The binder covered a helical face and the neighbouring strands and loops of a DUF1922 domain-containing protein from a Candidatus Bathyarchaeota archaeon.

Target sequence: MGSTLIIACTRCGGLFLAADGQKTRTCPYCSTRVDVRKAKQVASAKSAFEASEILRDIKSKKGFSRE

Starting antibody Fv: VH: QVQLPESGPRLVKPSETLSLTCSVSGESISNDKYDWTWIRQHPGKGLEWIGNIFQEGFSAYSPSLKTRLTISIDTSKNQFYLRLNSATAADTAVYYCARIRVLRSRRRRAGSILDVWGQGTTVTVSS VL: DIVMTQSPLSLPVTPGEPASISCRSSQSLLSSNGNSLLDWYLQKPGQSPQLLIYLASKRFSGVPDRFSGSGSGTYFTLKISRVEAEDVGVYYCMQNKELPLTFGQGTKVEIK

H: and L: mark the binder's heavy and light chains, target residues have no prefix, and numbering is sequential along each chain. At the start, several binder loops gathered around Phe49, H:Phe58 lay against the strands, and charged side chains met Glu53 and Arg56. All structures and outcomes here were computed, and none was confirmed by experiment.

## Mutant 1: L:K97W

L:Lys97 in CDR-L3 only grazed Phe49. Computationally, the binder carrying L:K97W bound comparably to the starting design, which was retained. Tryptophan also just grazed Phe49, suggesting that this position was too peripheral for ring packing.

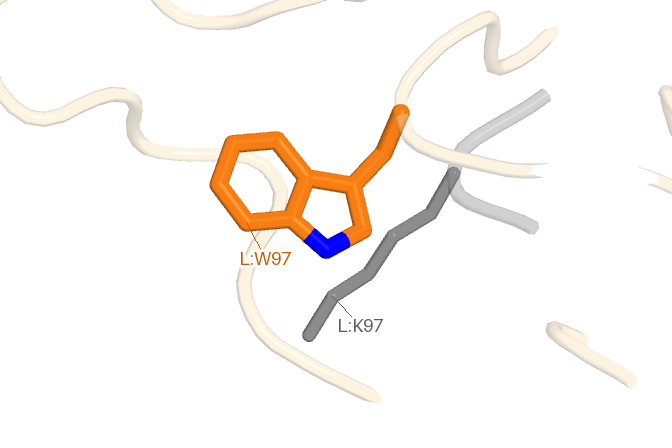
L:K97W, with the old side chain gray and the new one orange; target residues, blue in close-ups, are too distant to appear here. Here and below, any dashes link polar atoms that lie close in one sampled model; the text counts only contacts that most of the models share.

## Mutant 2: H:Q55E/H:G57R/L:L99Y

In CDR-H2, H:Gln55 rested against Arg56 and H:Gly57 brushed Arg25, while L:Leu99 in CDR-L3 packed against Phe49. Under H:Q55E/H:G57R/L:L99Y, predicted binding was far worse, and the edits were dropped. The binder could not be placed reliably. Tyrosine may have crowded Phe49, or the new arginine repelled Arg25, but no edit could be singled out.

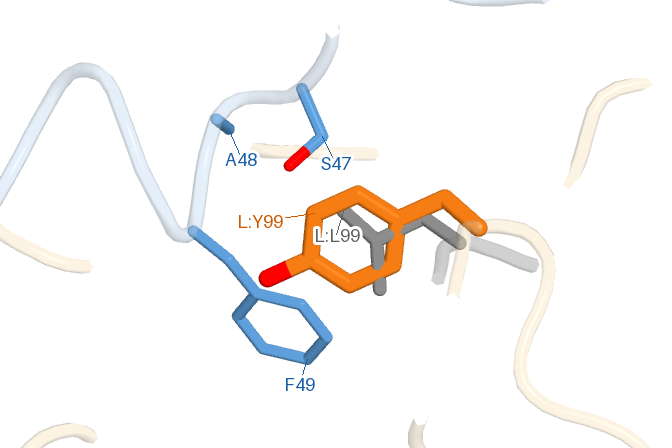
L:L99Y near Ser47, Ala48 and Phe49, with the mutant laid onto the earlier pose.

## Mutant 3: H:R107Y

H:Arg107 in CDR-H3 skimmed Glu53, Asp57 and Ser60. When H:R107Y was introduced, the modelled complex was about as tight as before, so arginine stayed. Tyrosine kept only a light touch on Asp57, while H:Glu56 gained packing against Leu17 and Leu55. The arginine's glancing contacts probably contributed little.

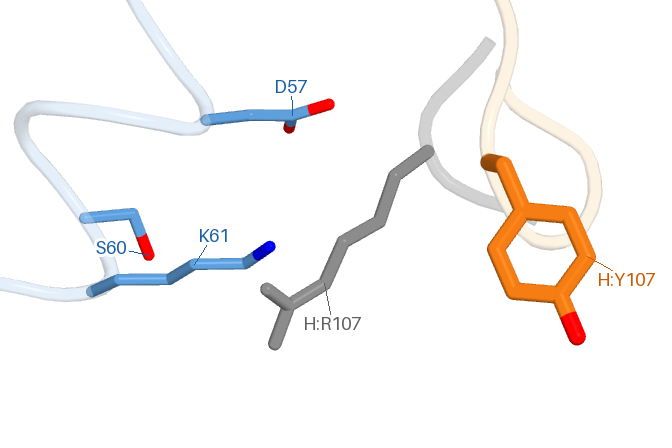
H:R107Y with Asp57, Ser60 and Lys61.

## Mutant 4: H:E56K

H:Glu56 in CDR-H2 made a backbone hydrogen bond to Arg25. In prediction, H:E56K seemed binding-neutral and was not kept. Lysine preserved that bond and lay against Pro28 and Tyr29, while H:Arg104 lost its packing with Arg56. A backbone bond can survive a side-chain charge reversal, which may explain the tolerance.

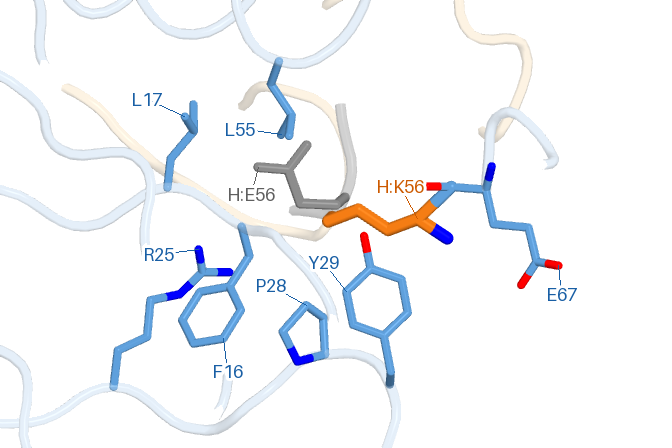
H:E56K with nearby target residues, including Arg25, Pro28 and Tyr29.

## Mutant 5: H:D32K

H:Asp32 in CDR-H1 formed a salt bridge with Arg56. Against the target, H:D32K made for a worse predicted binder, and the starting design stood. Lysine found no lasting contact. The likely cost was trading an attractive charge pair for a positive charge near Arg56.

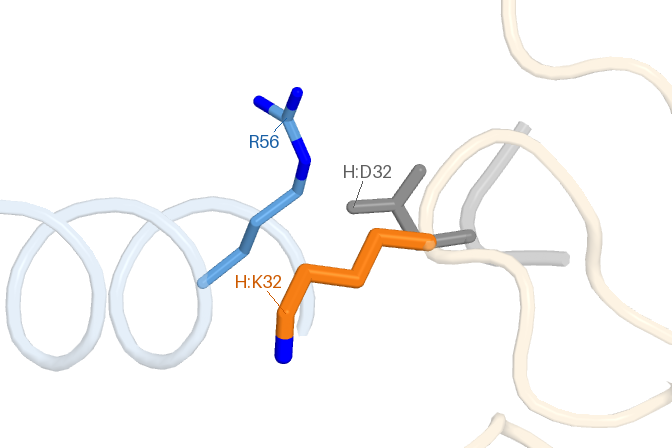
H:D32K with Arg56.

## Mutant 6: H:A60V

H:Ala60 in CDR-H2 lightly touched Ala48. H:A60V was expected to raise affinity for the target, and this mutant became the best design so far. Valine packed against Met1; elsewhere, H:Arg107 settled against Asp57 and H:Phe58 lost its packing with Ala48. The larger nonpolar side chain probably helped by reaching the methionine.

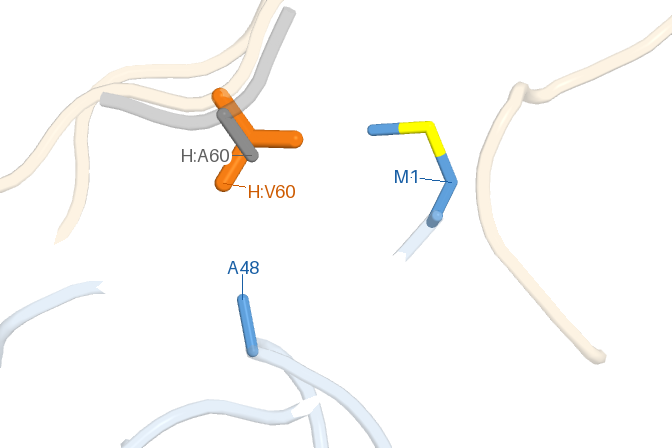
H:A60V with Met1 and Ala48.

## Mutant 7: L:N96D

L:Asn96 in CDR-L3 had marginal contact with Phe49. Computationally, the binder carrying L:N96D bound comparably to the best design so far, and the edit was set aside. Aspartate stayed equally marginal, and H:Arg107 lost its packing with Asp57. The added charge apparently found no partner.

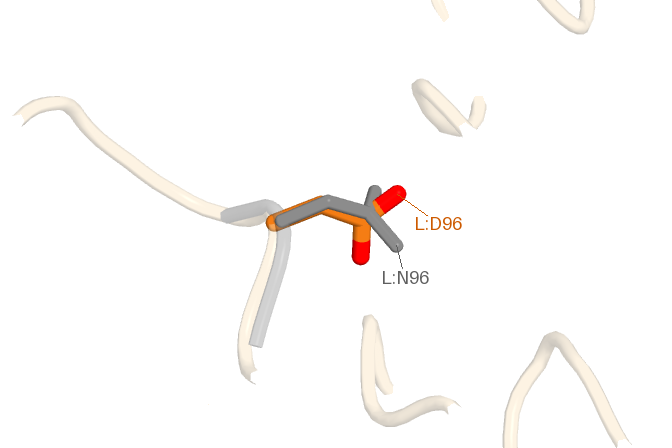
L:N96D, with no target residue near enough to draw.

## Mutant 8: H:S112M

H:Ser112 in CDR-H3 sat against Phe49. Under H:S112M, predicted binding was worse, so serine stayed. Despite its size, methionine only brushed the ring. H:Arg107 lost its packing and salt bridge with Asp57, and L:Pro100 its packing with Met1. The long side chain may have fitted poorly here and unsettled other contacts.

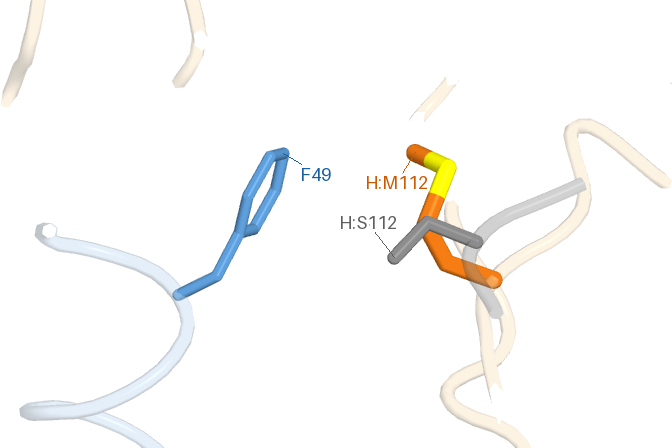
H:S112M with Phe49.

## Mutant 9: H:S30V

H:Ser30 in CDR-H1 just reached Arg66. When H:S30V was introduced, the computed strength of the complex was essentially no different, and the edit was left out. Valine had no stable target contact, and H:Arg107 lost its packing with Asp57. The touch on Arg66 appeared dispensable.

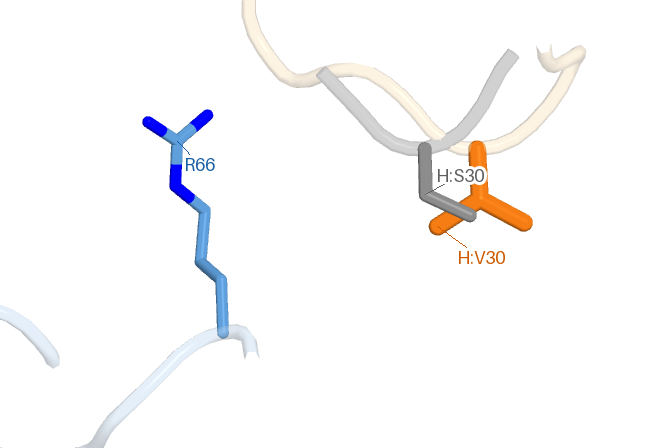
H:S30V with Arg66.

## Mutant 10: H:V102K

H:Val102 in CDR-H3 grazed Glu53. H:V102K seemed to hurt predicted binding and was discarded. Lysine hydrogen-bonded to Ser52, packed against Ser52 and Glu53, and made a backbone hydrogen bond to Arg56. However, H:Arg104 lost its salt bridge and packing with Glu53, and H:Arg107 its packing with Asp57. The new contacts probably displaced more valuable ones.

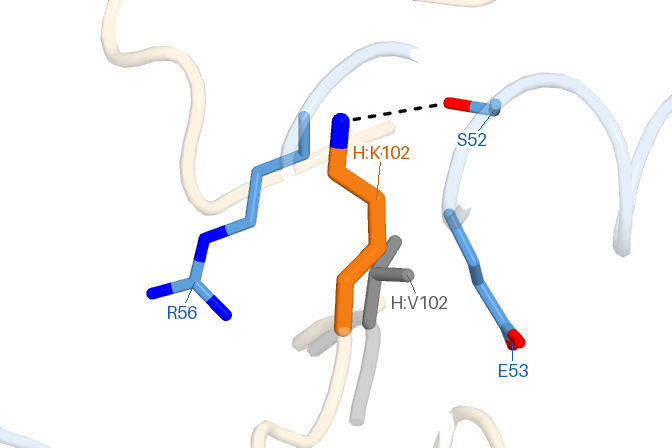
H:V102K with Ser52, Glu53 and Arg56, the old binder laid onto the new pose.

## Mutant 11: H:D32G/H:Y34I/H:D35Y

In the best design so far, H:Asp32 only skimmed Arg56, Ser65 and Arg66, and its CDR-H1 neighbours H:Tyr34 and H:Asp35 had no consistent target contact. H:D32G/H:Y34I/H:D35Y made for a far worse predicted binder and was dropped. No dependable pose emerged. Removing two acids near a basic patch, or reshaping the loop, could have been responsible, but the edits were not separated.

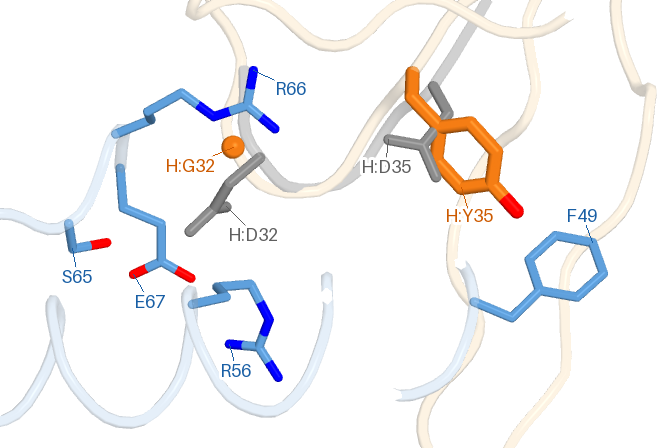
H:D35Y and H:D32G with Phe49, Arg56 and Ser65 to Glu67, the mutant laid onto the earlier pose.

## Mutant 12: H:S30N

This edit again replaced H:Ser30, at the fringe of Arg66. H:S30N was expected to leave affinity intact and was not adopted. Asparagine held no steady contact, and H:Arg107 came near the like-charged Lys61. Together with the valine result, this suggested that the position mattered little to the interface.

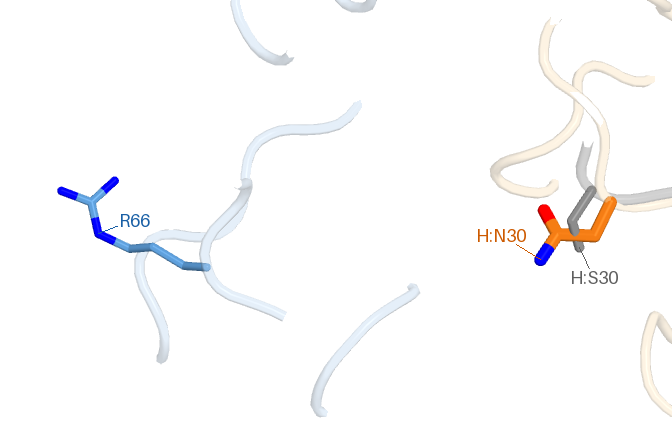
H:S30N with Arg66.

## Mutant 13: H:I100L/H:A110I/L:S36N

H:Ile100 and H:Ala110 in CDR-H3 and L:Ser36 in CDR-L1 all lacked persistent target contacts. Computationally, the binder carrying H:I100L/H:A110I/L:S36N bound more favorably than the best design so far, and all three edits were carried forward. H:Leu100 packed against Phe49, while the other two stayed off the target. H:Arg104 lost packing with Glu53, and H:Arg107 with Asp57. Leucine's different branching may have suited the ring, though the gain could be credited only to the set.

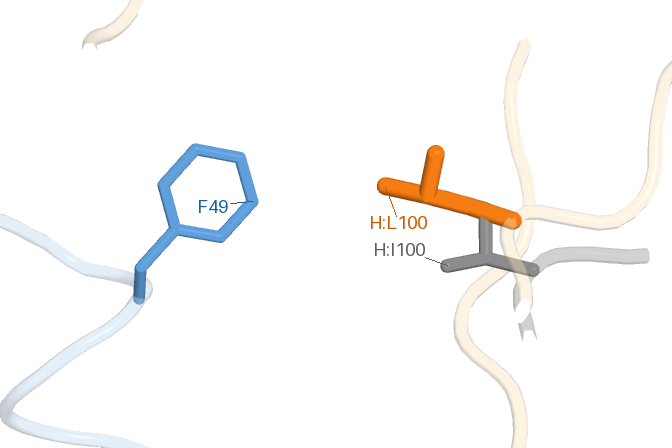
H:I100L with Phe49.

## Mutant 14: H:R109K

H:Arg109 in CDR-H3 lay against both Phe49 and Glu53. Under H:R109K, predicted binding was far worse, so arginine stayed. Lysine packed only against Glu53. H:Val60 and H:Pro63 also lost their packing with Met1, and H:Glu56 with Tyr29. Since the charge was preserved, arginine's flat guanidinium group probably offered the aromatic ring a surface that lysine could not.

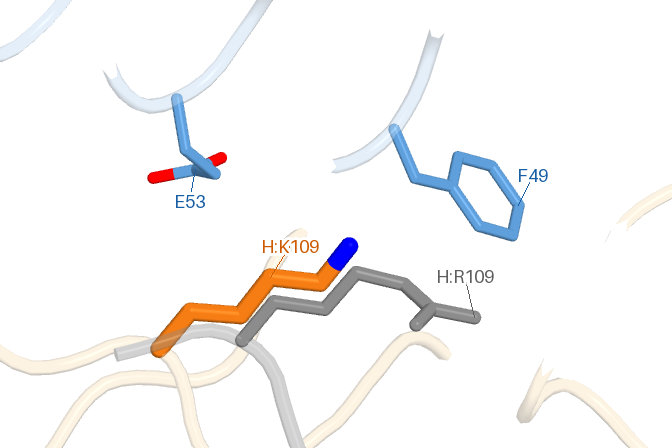
H:R109K with Phe49 and Glu53.

## Mutant 15: L:K97F

L:Lys97 still had only slight contact with Phe49. When L:K97F was introduced, the modelled complex was about equally tight, and lysine was retained. Phenylalanine merely brushed Phe49, and H:Glu56 lost its packing with Tyr29. As with tryptophan, an aromatic ring seemed poorly placed to engage the target from here.

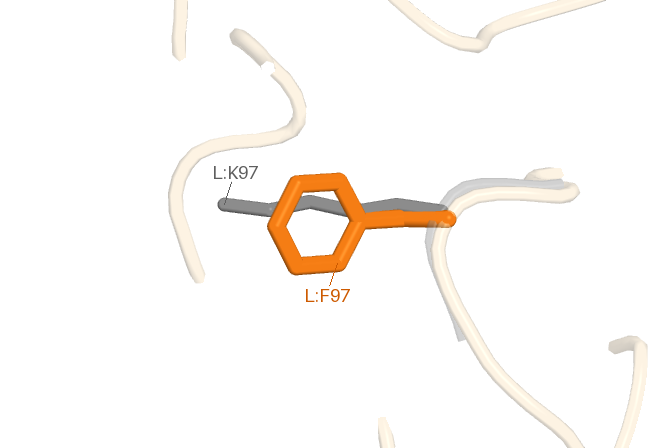
L:K97F, with no target residue within drawing distance.

## Mutant 16: H:Q55L

H:Gln55 in CDR-H2 rested against Arg56. H:Q55L was expected to raise affinity and joined the best design so far. The new leucine kept that contact and added Ser52 and the target's Leu55. These residues line one side of a helix, where a nonpolar side chain could plausibly cover both the target's leucine and the hydrocarbon stem of Arg56.

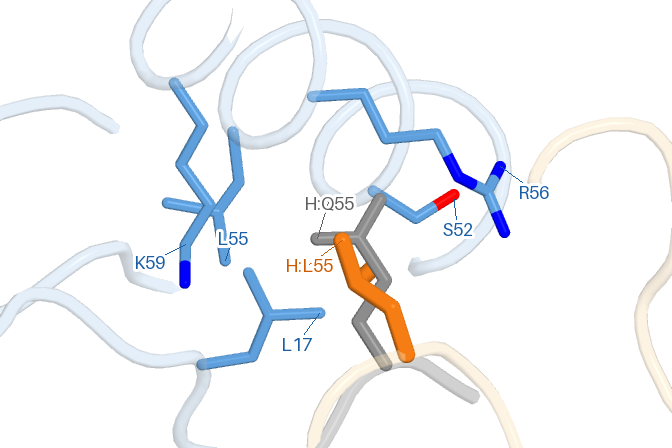
H:Q55L with target residues Leu17, Ser52, Leu55, Arg56 and Lys59.

## Mutant 17: H:D32P/H:L100G/L:L99G

By now H:Asp32 grazed Arg56 and H:Leu100 only brushed Phe49, while L:Leu99 packed against Met1 and Phe49. Against the target, H:D32P/H:L100G/L:L99G made for a far worse predicted binder and was rejected. H:Gly100 had no lasting contact, and L:Gly99 scarcely reached Met1. H:Leu55 lost packing with Ser52, and H:Val60 with Met1. New contacts, including backbone hydrogen bonds from H:Pro32 and H:Tyr34 to Arg56, did not compensate. Stripping two leucines from around Phe49 was a plausible cause, although the proline may also have contributed.

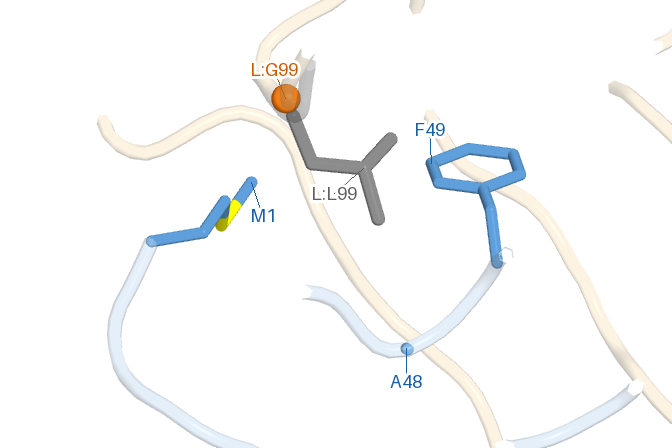
L:L99G with Met1, Ala48 and Phe49.

## The resulting design

Mutant 16 was the best overall. It carried H:Q55L/H:A60V/H:I100L/H:A110I/L:S36N and was predicted to bind far better than the start, with a confidently modelled interface.

Final sequence: VH: QVQLPESGPRLVKPSETLSLTCSVSGESISNDKYDWTWIRQHPGKGLEWIGNIFLEGFSVYSPSLKTRLTISIDTSKNQFYLRLNSATAADTAVYYCARLRVLRSRRRRIGSILDVWGQGTTVTVSS VL: DIVMTQSPLSLPVTPGEPASISCRSSQSLLSSNGNNLLDWYLQKPGQSPQLLIYLASKRFSGVPDRFSGSGSGTYFTLKISRVEAEDVGVYYCMQNKELPLTFGQGTKVEIK

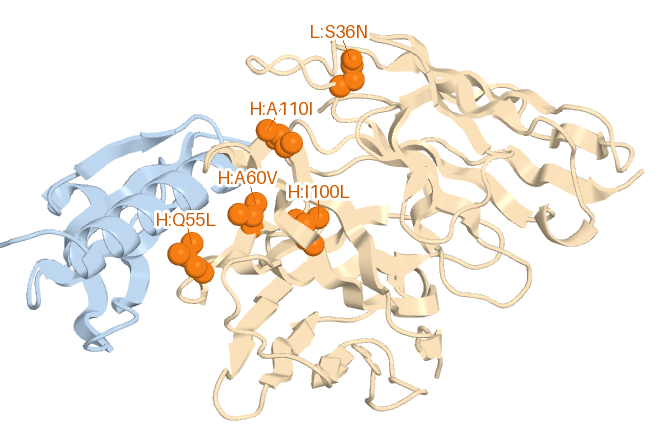
The whole final complex, with the target pale blue, the binder pale orange and side chains that differ from the start as orange spheres.

## What this target wanted

The predictions favored a close-fitting enclosure of Phe49 by aromatic H:Phe54, aliphatic L:Leu99 and L:Leu101, and arginine rather than lysine at H:109. They rewarded modest nonpolar side chains nearby: leucine at H:55 against the helix, and valine at H:60 beside Met1. On the strands, the final model had aromatic packing from H:Phe58 and a backbone bond to Arg25 from H:56, where either charge was tolerated.

They also favored complementary charges along the helix, with H:Arg104 paired to Glu53 and an acidic CDR-H1 facing Arg56, whose salt bridge came from H:Asp32 at the start and H:Asp35 at the end. Changes to avoid were lysine at H:32 or H:102, a long side chain such as methionine at H:112, and probably glycine in place of the leucines around Phe49. The edits tried at the peripheral H:30, H:107, L:96 and L:97 brought no predicted gain.